Engineer: The target is a SPOR domain-containing protein from Burkholderiales.

Target sequence: MQAKPRAGDEPGAPAAAITASPPVAVAPPSSPAVDTKGDDRASYLLQAGAYRSSSDAEGMKAKLALIGFEARVLTAEVNGQTMYRVRVGPYAQLDTMNRARARLAENGIEASVVRQR

Starting minibinder: MDEEDQYRLVRRLFREYGRDPEAFRRFREALLRAVEQLPPEQAALRRFVLRELELYDRARAAA

Predicted starting complex, target first:
């Protein structure tokens, strides 16, 4: 549901899954159903950028596809502003993630590591 | 390694962004800059992208 429904009518629904808790990434109420799916693999994401417009985020997504990376655009609010974050992954192994990050850097893309649990 | 994955991803994005000319304009600028930075070993991918851009531009002009 998160990145698949790119229909754009409801960008992840206002507060449906995320508004439950202000704590970030650590709070169990944020994604208890995902954790309870019994999928306890360590997953790493690389955030290639954060943009104030979806068009800019989609442009980075296109650039990533040219170098062989499928990216997702995620919407978030930061200080009252809507931000579009472009993330690549998931990667199950740290070594694979590090190689991808190095390849992104060779193409002028500085990506931040985001752990998905 | 799998060049077919790159071509498949590019085609998907052209289909997605081709529906909205404004989104396609920004996508096009980013895409062209990335294509210019491709190493010589990926000249086939570069030609493919440029051809897809020409086809989309011609289709929009004909519409």

Analyst: All structures and binding effects here are predicted, and none is measured.

Engineer: The binder's Glu16, in helix 1, forms a salt bridge with target Lys61, while Ala23, in helix 2, has no steady contact. Would Glu16Arg with Ala23Tyr be a gain or a loss for binding?

Analyst: A predicted loss, and the mutant cannot be placed reliably on the target. Arginine may repel Lys61, though the tyrosine could also contribute.

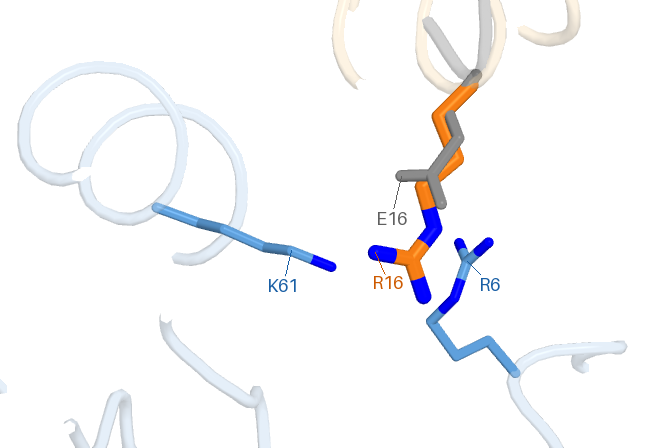
Glu16Arg overlaid on the parent's pose near target Arg6 and Lys61, with the old side chain gray, the new one orange and target residues blue. In every panel, a dashed line is a polar contact in that particular model; some don't hold up in repeat predictions, and the text doesn't count them.

Engineer: Binder Leu9, in helix 1, lies against target Ala65, Gly68, Phe69 and Glu70. Does Leu9Ile make a weaker binder?

Analyst: Stronger, in fact, by prediction, so this becomes the parent. The contacts are unchanged; isoleucine's branching near the backbone may simply fit this patch better.

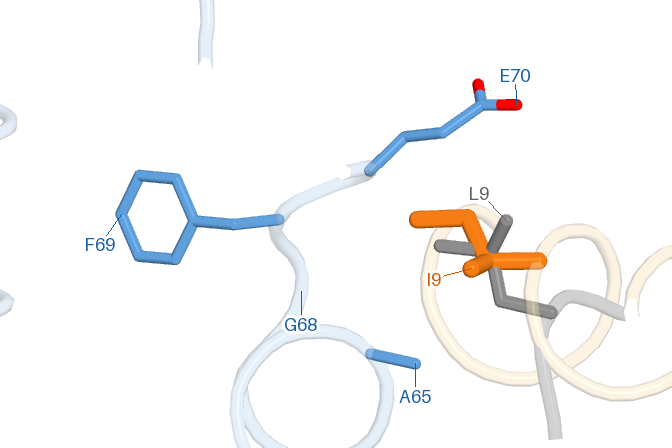
Leu9Ile beside target Ala65, Gly68, Phe69 and Glu70.

Engineer: Binder Arg12 forms a salt bridge with target Glu70, and Leu38, in a loop, touches target Leu66. How do Arg12Ile and Leu38Val together affect the thermodynamic favourability of binding?

Analyst: It is essentially unaffected in the prediction, so the parent stays. Both new residues only graze those partners, and binder Val35 loses Leu66. The salt bridge seems dispensable.

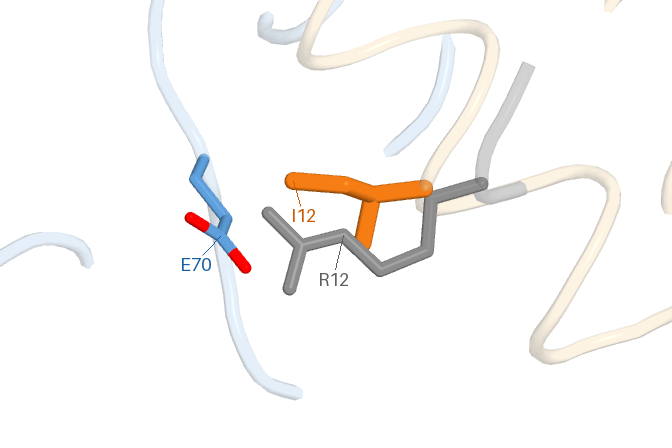
Arg12Ile beside target Glu70.

Engineer: Binder Gln6, in helix 1, touches target Leu66 and Ile67 and hydrogen-bonds to Leu66's backbone. Is Gln6Trp, with Leu38Trp at that same leucine, a gain or a loss?

Analyst: A large predicted loss, with no dependable binding pose. Two bulky rings may crowd the end of the target's helix.

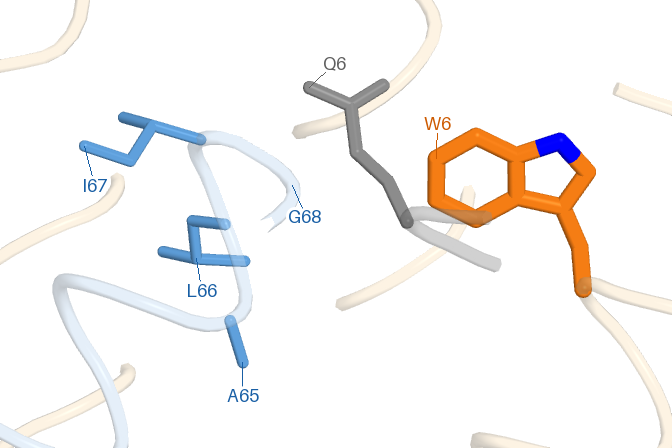
Gln6Trp overlaid on the parent's pose near target Ala65, Leu66, Ile67 and Gly68.

Engineer: Binder Val35, in helix 2, also rests against target Leu66. Does Val35Ala weaken binding?

Analyst: No, it is predicted to be about equivalent, and is not kept. Alanine hardly reaches Leu66, suggesting that this contact adds little.

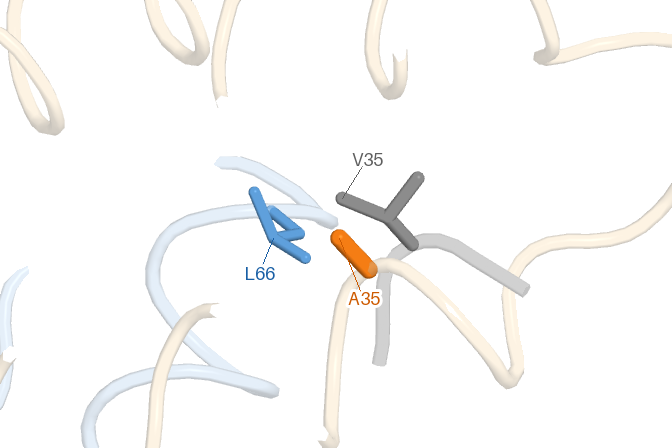
Val35Ala beside target Leu66.

Engineer: How does favourability respond to Gln6Tyr with Glu16Gln, replacing the binder's hydrogen-bond partner for target Leu66 and its salt-bridge partner for Lys61?

Analyst: It goes down in the prediction, and the pose is uncertain. Either an aromatic ring at position 6 or the missing charge at 16 could be responsible.

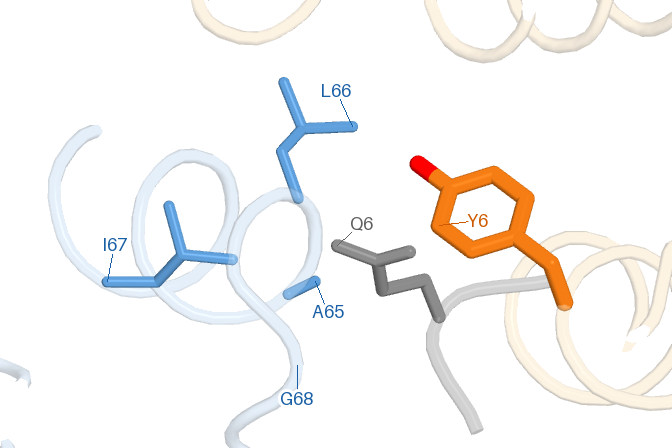
Gln6Tyr overlaid on the parent's pose near target Ala65, Leu66, Ile67 and Gly68.

Engineer: Would Gln6Lys alone, at that same contact with target Leu66 and Ile67, be a gain or a loss?

Analyst: Neither, as modelled, so the parent stays. Lysine keeps both contacts without the hydrogen bond. A slender, flexible side chain seems sufficient here.

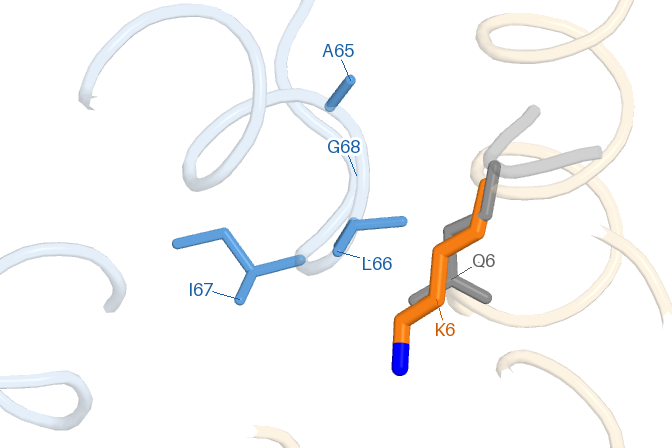
Gln6Lys beside target Ala65, Leu66, Ile67 and Gly68.

Engineer: Do Glu16Asp and Leu38Tyr, changing the binder's contacts with target Lys61 and Leu66 respectively, make a weaker binder?

Analyst: Yes, a weaker one is predicted. Tyrosine touches Leu66 and hydrogen-bonds to its backbone, but aspartate makes no steady contact. It may be too short to reach Lys61, although neither mutation is isolated.

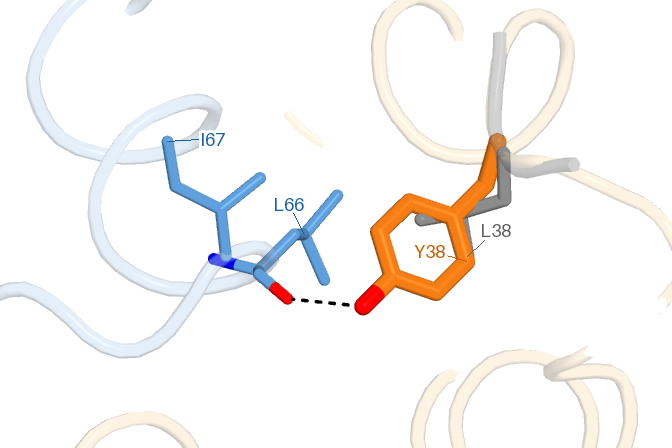
Leu38Tyr beside target Leu66 and Ile67.

Engineer: Binder Phe27, in helix 2, grazes target Glu58 and Ala62. What happens to favourability with Phe27Leu plus Gln6Lys, at the Leu66 and Ile67 contact?

Analyst: It is predicted to rise, and both mutations enter the parent. Lys6 also reaches target Gly68, while Leu27 only brushes Ala62. Binder Arg26 gains contact with target Ser55 and a salt bridge to Glu58, and binder Ala30 meets target Gly59. Since Gln6Lys alone is neutral, removing the ring probably helps, perhaps by letting helix 2 settle closer.

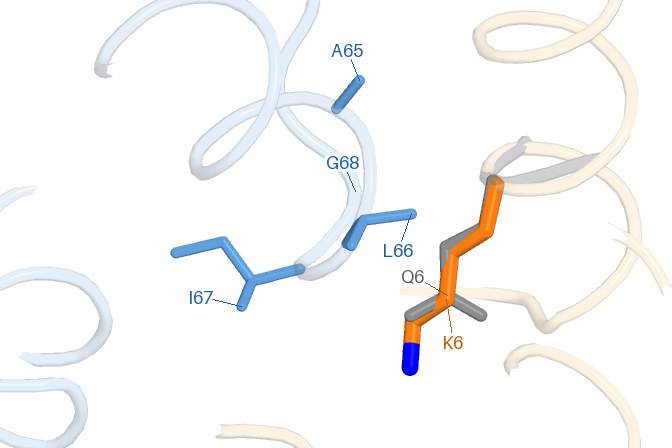
Gln6Lys beside target Ala65, Leu66, Ile67 and Gly68.

Engineer: Binder Leu31, in helix 2, touches target Ala62 and Leu66, and Leu38 touches Leu66. Is Leu31Ile with Leu38Ile a gain or a loss?

Analyst: A computed loss. Ile38 keeps Leu66 and binder Val49 gains it, but Ile31 retains only Ala62. The binder's Lys6, Arg26 and Ala30 lose target Leu66, Ser55 and Gly59 respectively. The altered branching may shift how the helices sit.

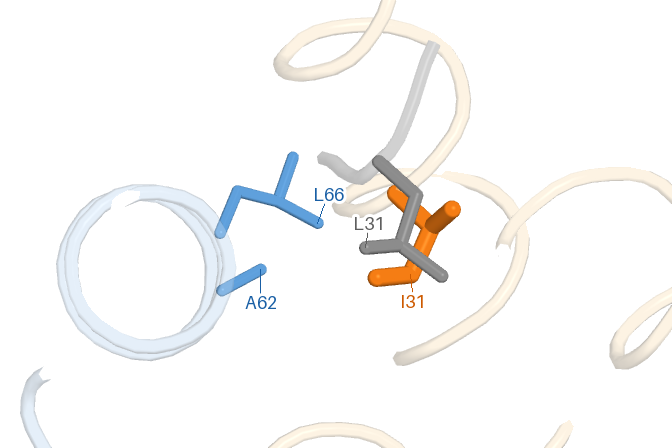
Leu31Ile beside target Ala62 and Leu66.

Engineer: Binder Asp2, near the N-terminus, has no steady contact, and Leu27 skims target Ala62. Do Asp2Met and Leu27Met weaken binding?

Analyst: They are predicted to strengthen it, giving a new parent. Met2 reaches target Arg103 and Met27 lies against Glu58, though binder Ala30 loses Gly59. Methionine's flexible reach may help at either position.

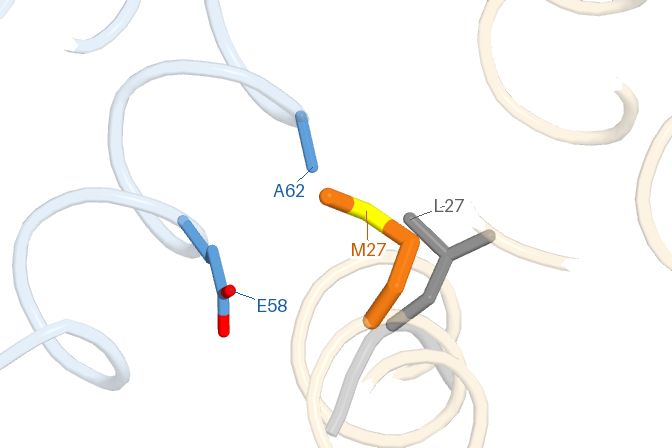
Leu27Met beside target Glu58 and Ala62.

Engineer: Binder Leu55, in helix 3, has no lasting target contact. How does Leu55Arg affect favourability?

Analyst: The prediction hardly moves, so the parent stands. Arginine finds no partner either, which probably explains the tolerance.

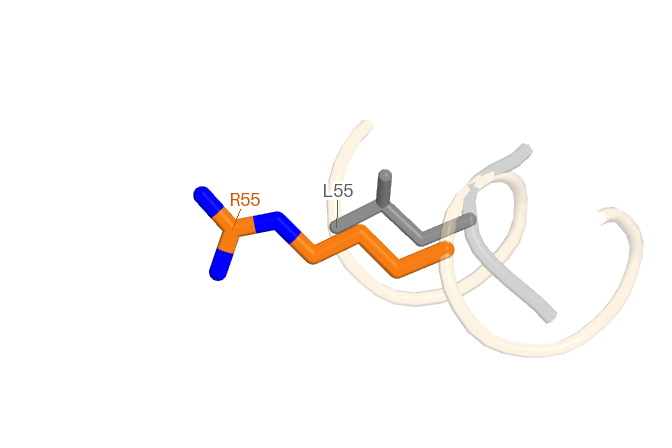
Leu55Arg, with no target residue close enough to draw.

Engineer: Binder Asp20, in a loop, has no steady contact, and Val35 now only grazes target Leu66. Is Asp20Asn with Val35Ala a gain or a loss?

Analyst: A predicted loss, which the largely unchanged contacts do not explain. Val35Ala is neutral in an earlier parent, so suspicion falls on Asp20Asn, perhaps through an effect on the loop.

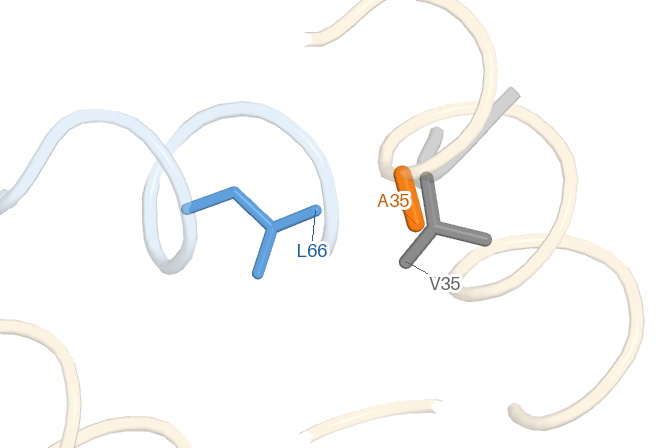
Val35Ala beside target Leu66.

Engineer: Binder Tyr17, in helix 1, rests against target Glu58 and Lys61. Does Tyr17Arg make a weaker binder?

Analyst: Yes, much weaker by prediction. Arginine forms a salt bridge with Glu58 but brings positive charge close to Lys61. Binder Arg26 loses its own bridge to Glu58, and Met27 loses that contact too. An uncharged ring probably suits this spot because it can lie against both charged side chains without repelling either.

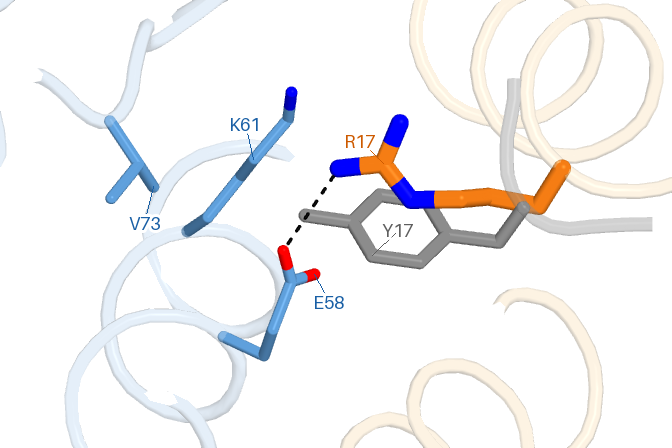
Tyr17Arg beside target Glu58, Lys61 and Val73.

Engineer: How is favourability affected by Tyr17Asp at that same site, together with Leu31Val, where the binder touches target Ala62?

Analyst: It falls sharply in the prediction. Asp17 makes no steady contact, Val31 keeps Ala62, and the Arg26 salt bridge disappears. Binder Val10 and Val49 gain target Ala65 and Leu66 respectively. Losing the ring is again a plausible cause, though Leu31Val may contribute.

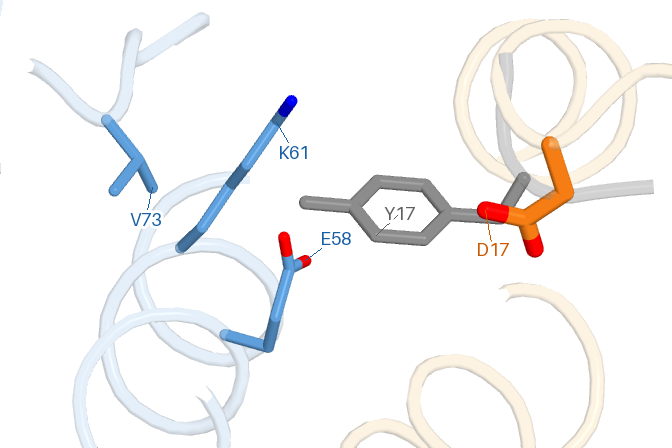
Tyr17Asp beside target Glu58, Lys61 and Val73.

Engineer: Binder Ile9 covers target Ala65 and Gly68 through Glu70, Val35 grazes Leu66, and Leu45, in helix 3, rests against Leu66. Are Ile9Met, Val35Ala and Leu45Val together a gain or a loss?

Analyst: A modelled loss, although all three keep their partners. Binder Tyr17 even gains a hydrogen bond to target Lys61, while binder Leu31 and Ala34 pick up Leu66 and Lys63 respectively. The contacts do not explain it; the fit at position 9 or 45 may be poorer.

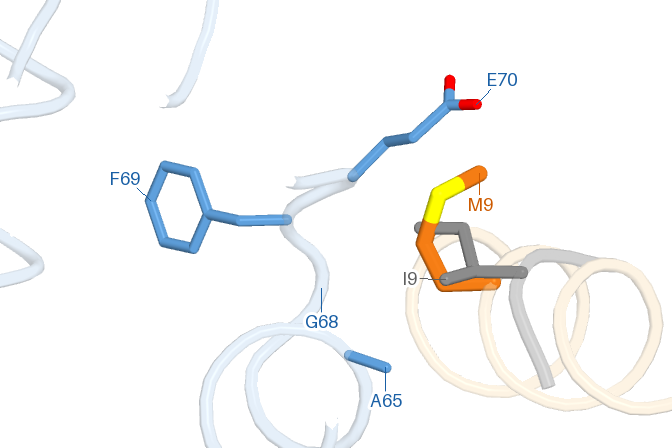
Ile9Met beside target Ala65, Gly68, Phe69 and Glu70.

Engineer: Binder Met1, Phe14 in helix 1, and Arg19 in the following loop all lack steady target contacts. Do Met1Ser, Phe14Leu and Arg19Gln weaken binding?

Analyst: Predicted binding is far stronger, in fact, and all three join the parent. None contacts the target steadily, though binder Val35 regains firmer contact with Leu66. An effect on the binder's own fold is possible, but no single mutation can be credited.

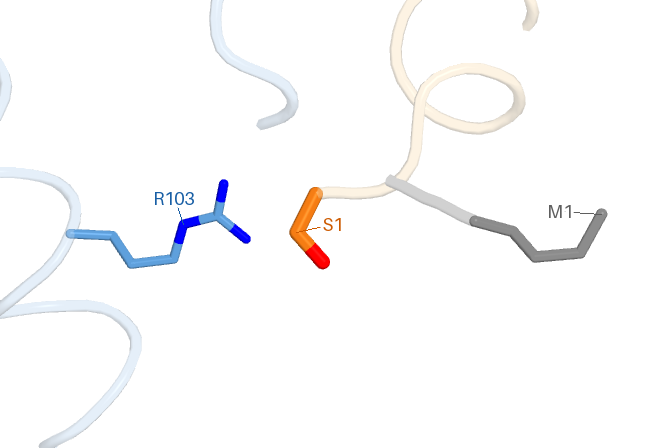
Met1Ser near target Arg103, with the old binder overlaid on the new pose.

Engineer: With binder Val35 against target Leu66 again and Leu55 still without a partner, how do Val35Ala and Leu55Arg affect favourability?

Analyst: It is about the same by prediction, so neither is kept. Ala35 only brushes Leu66, Arg55 finds no partner, and binder Leu31 picks up Leu66, perhaps compensating.

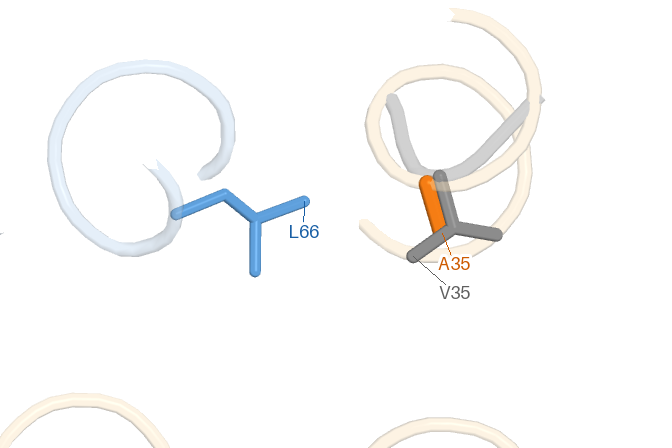
Val35Ala beside target Leu66.

Engineer: Which design is best overall?

Analyst: The one carrying Met1Ser, Asp2Met, Gln6Lys, Leu9Ile, Phe14Leu, Arg19Gln and Phe27Met. It is predicted to bind far better than the start, with a confidently modelled interface.

Its sequence: SMEEDKYRIVRRLLREYGQDPEAFRRMREALLRAVEQLPPEQAALRRFVLRELELYDRARAAA

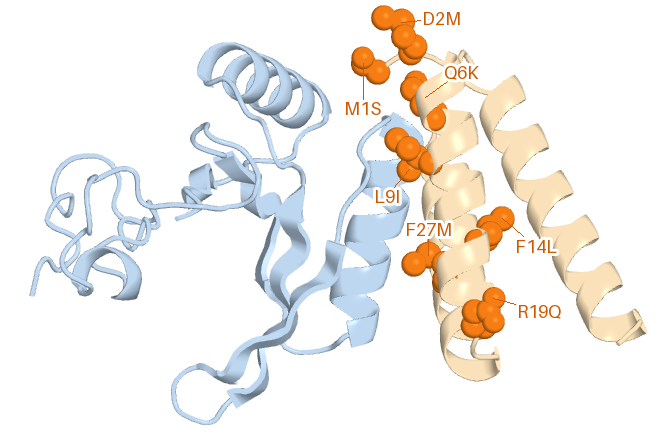
The final complex, with the target pale blue, the binder pale orange and side chains that differ from the start as orange spheres.

Engineer: What does this target want from a binder?

Analyst: The predictions favor nonpolar cover for the target's helix around Ala62 and Leu66 and the loop after it. On the binder, that means isoleucine at 9 against the loop, leucine at 31 against Ala62, and leucines at 38 and 45 beside Leu66, though those leucines are never varied alone. Position 6 suits a slender side chain such as lysine or glutamine.

Around target Glu58 and Lys61, they favor the binder's Tyr17, a flexible Met27, and the complementary charges of Glu16 and Arg26. Binder Arg12 and Val35 appear less important, while positions without steady contacts can still matter considerably.

They argue against charged replacements for Tyr17 and, less firmly because those mutations come in pairs, against aromatic rings at 6 or 38 and shortening, neutralizing or reversing Glu16.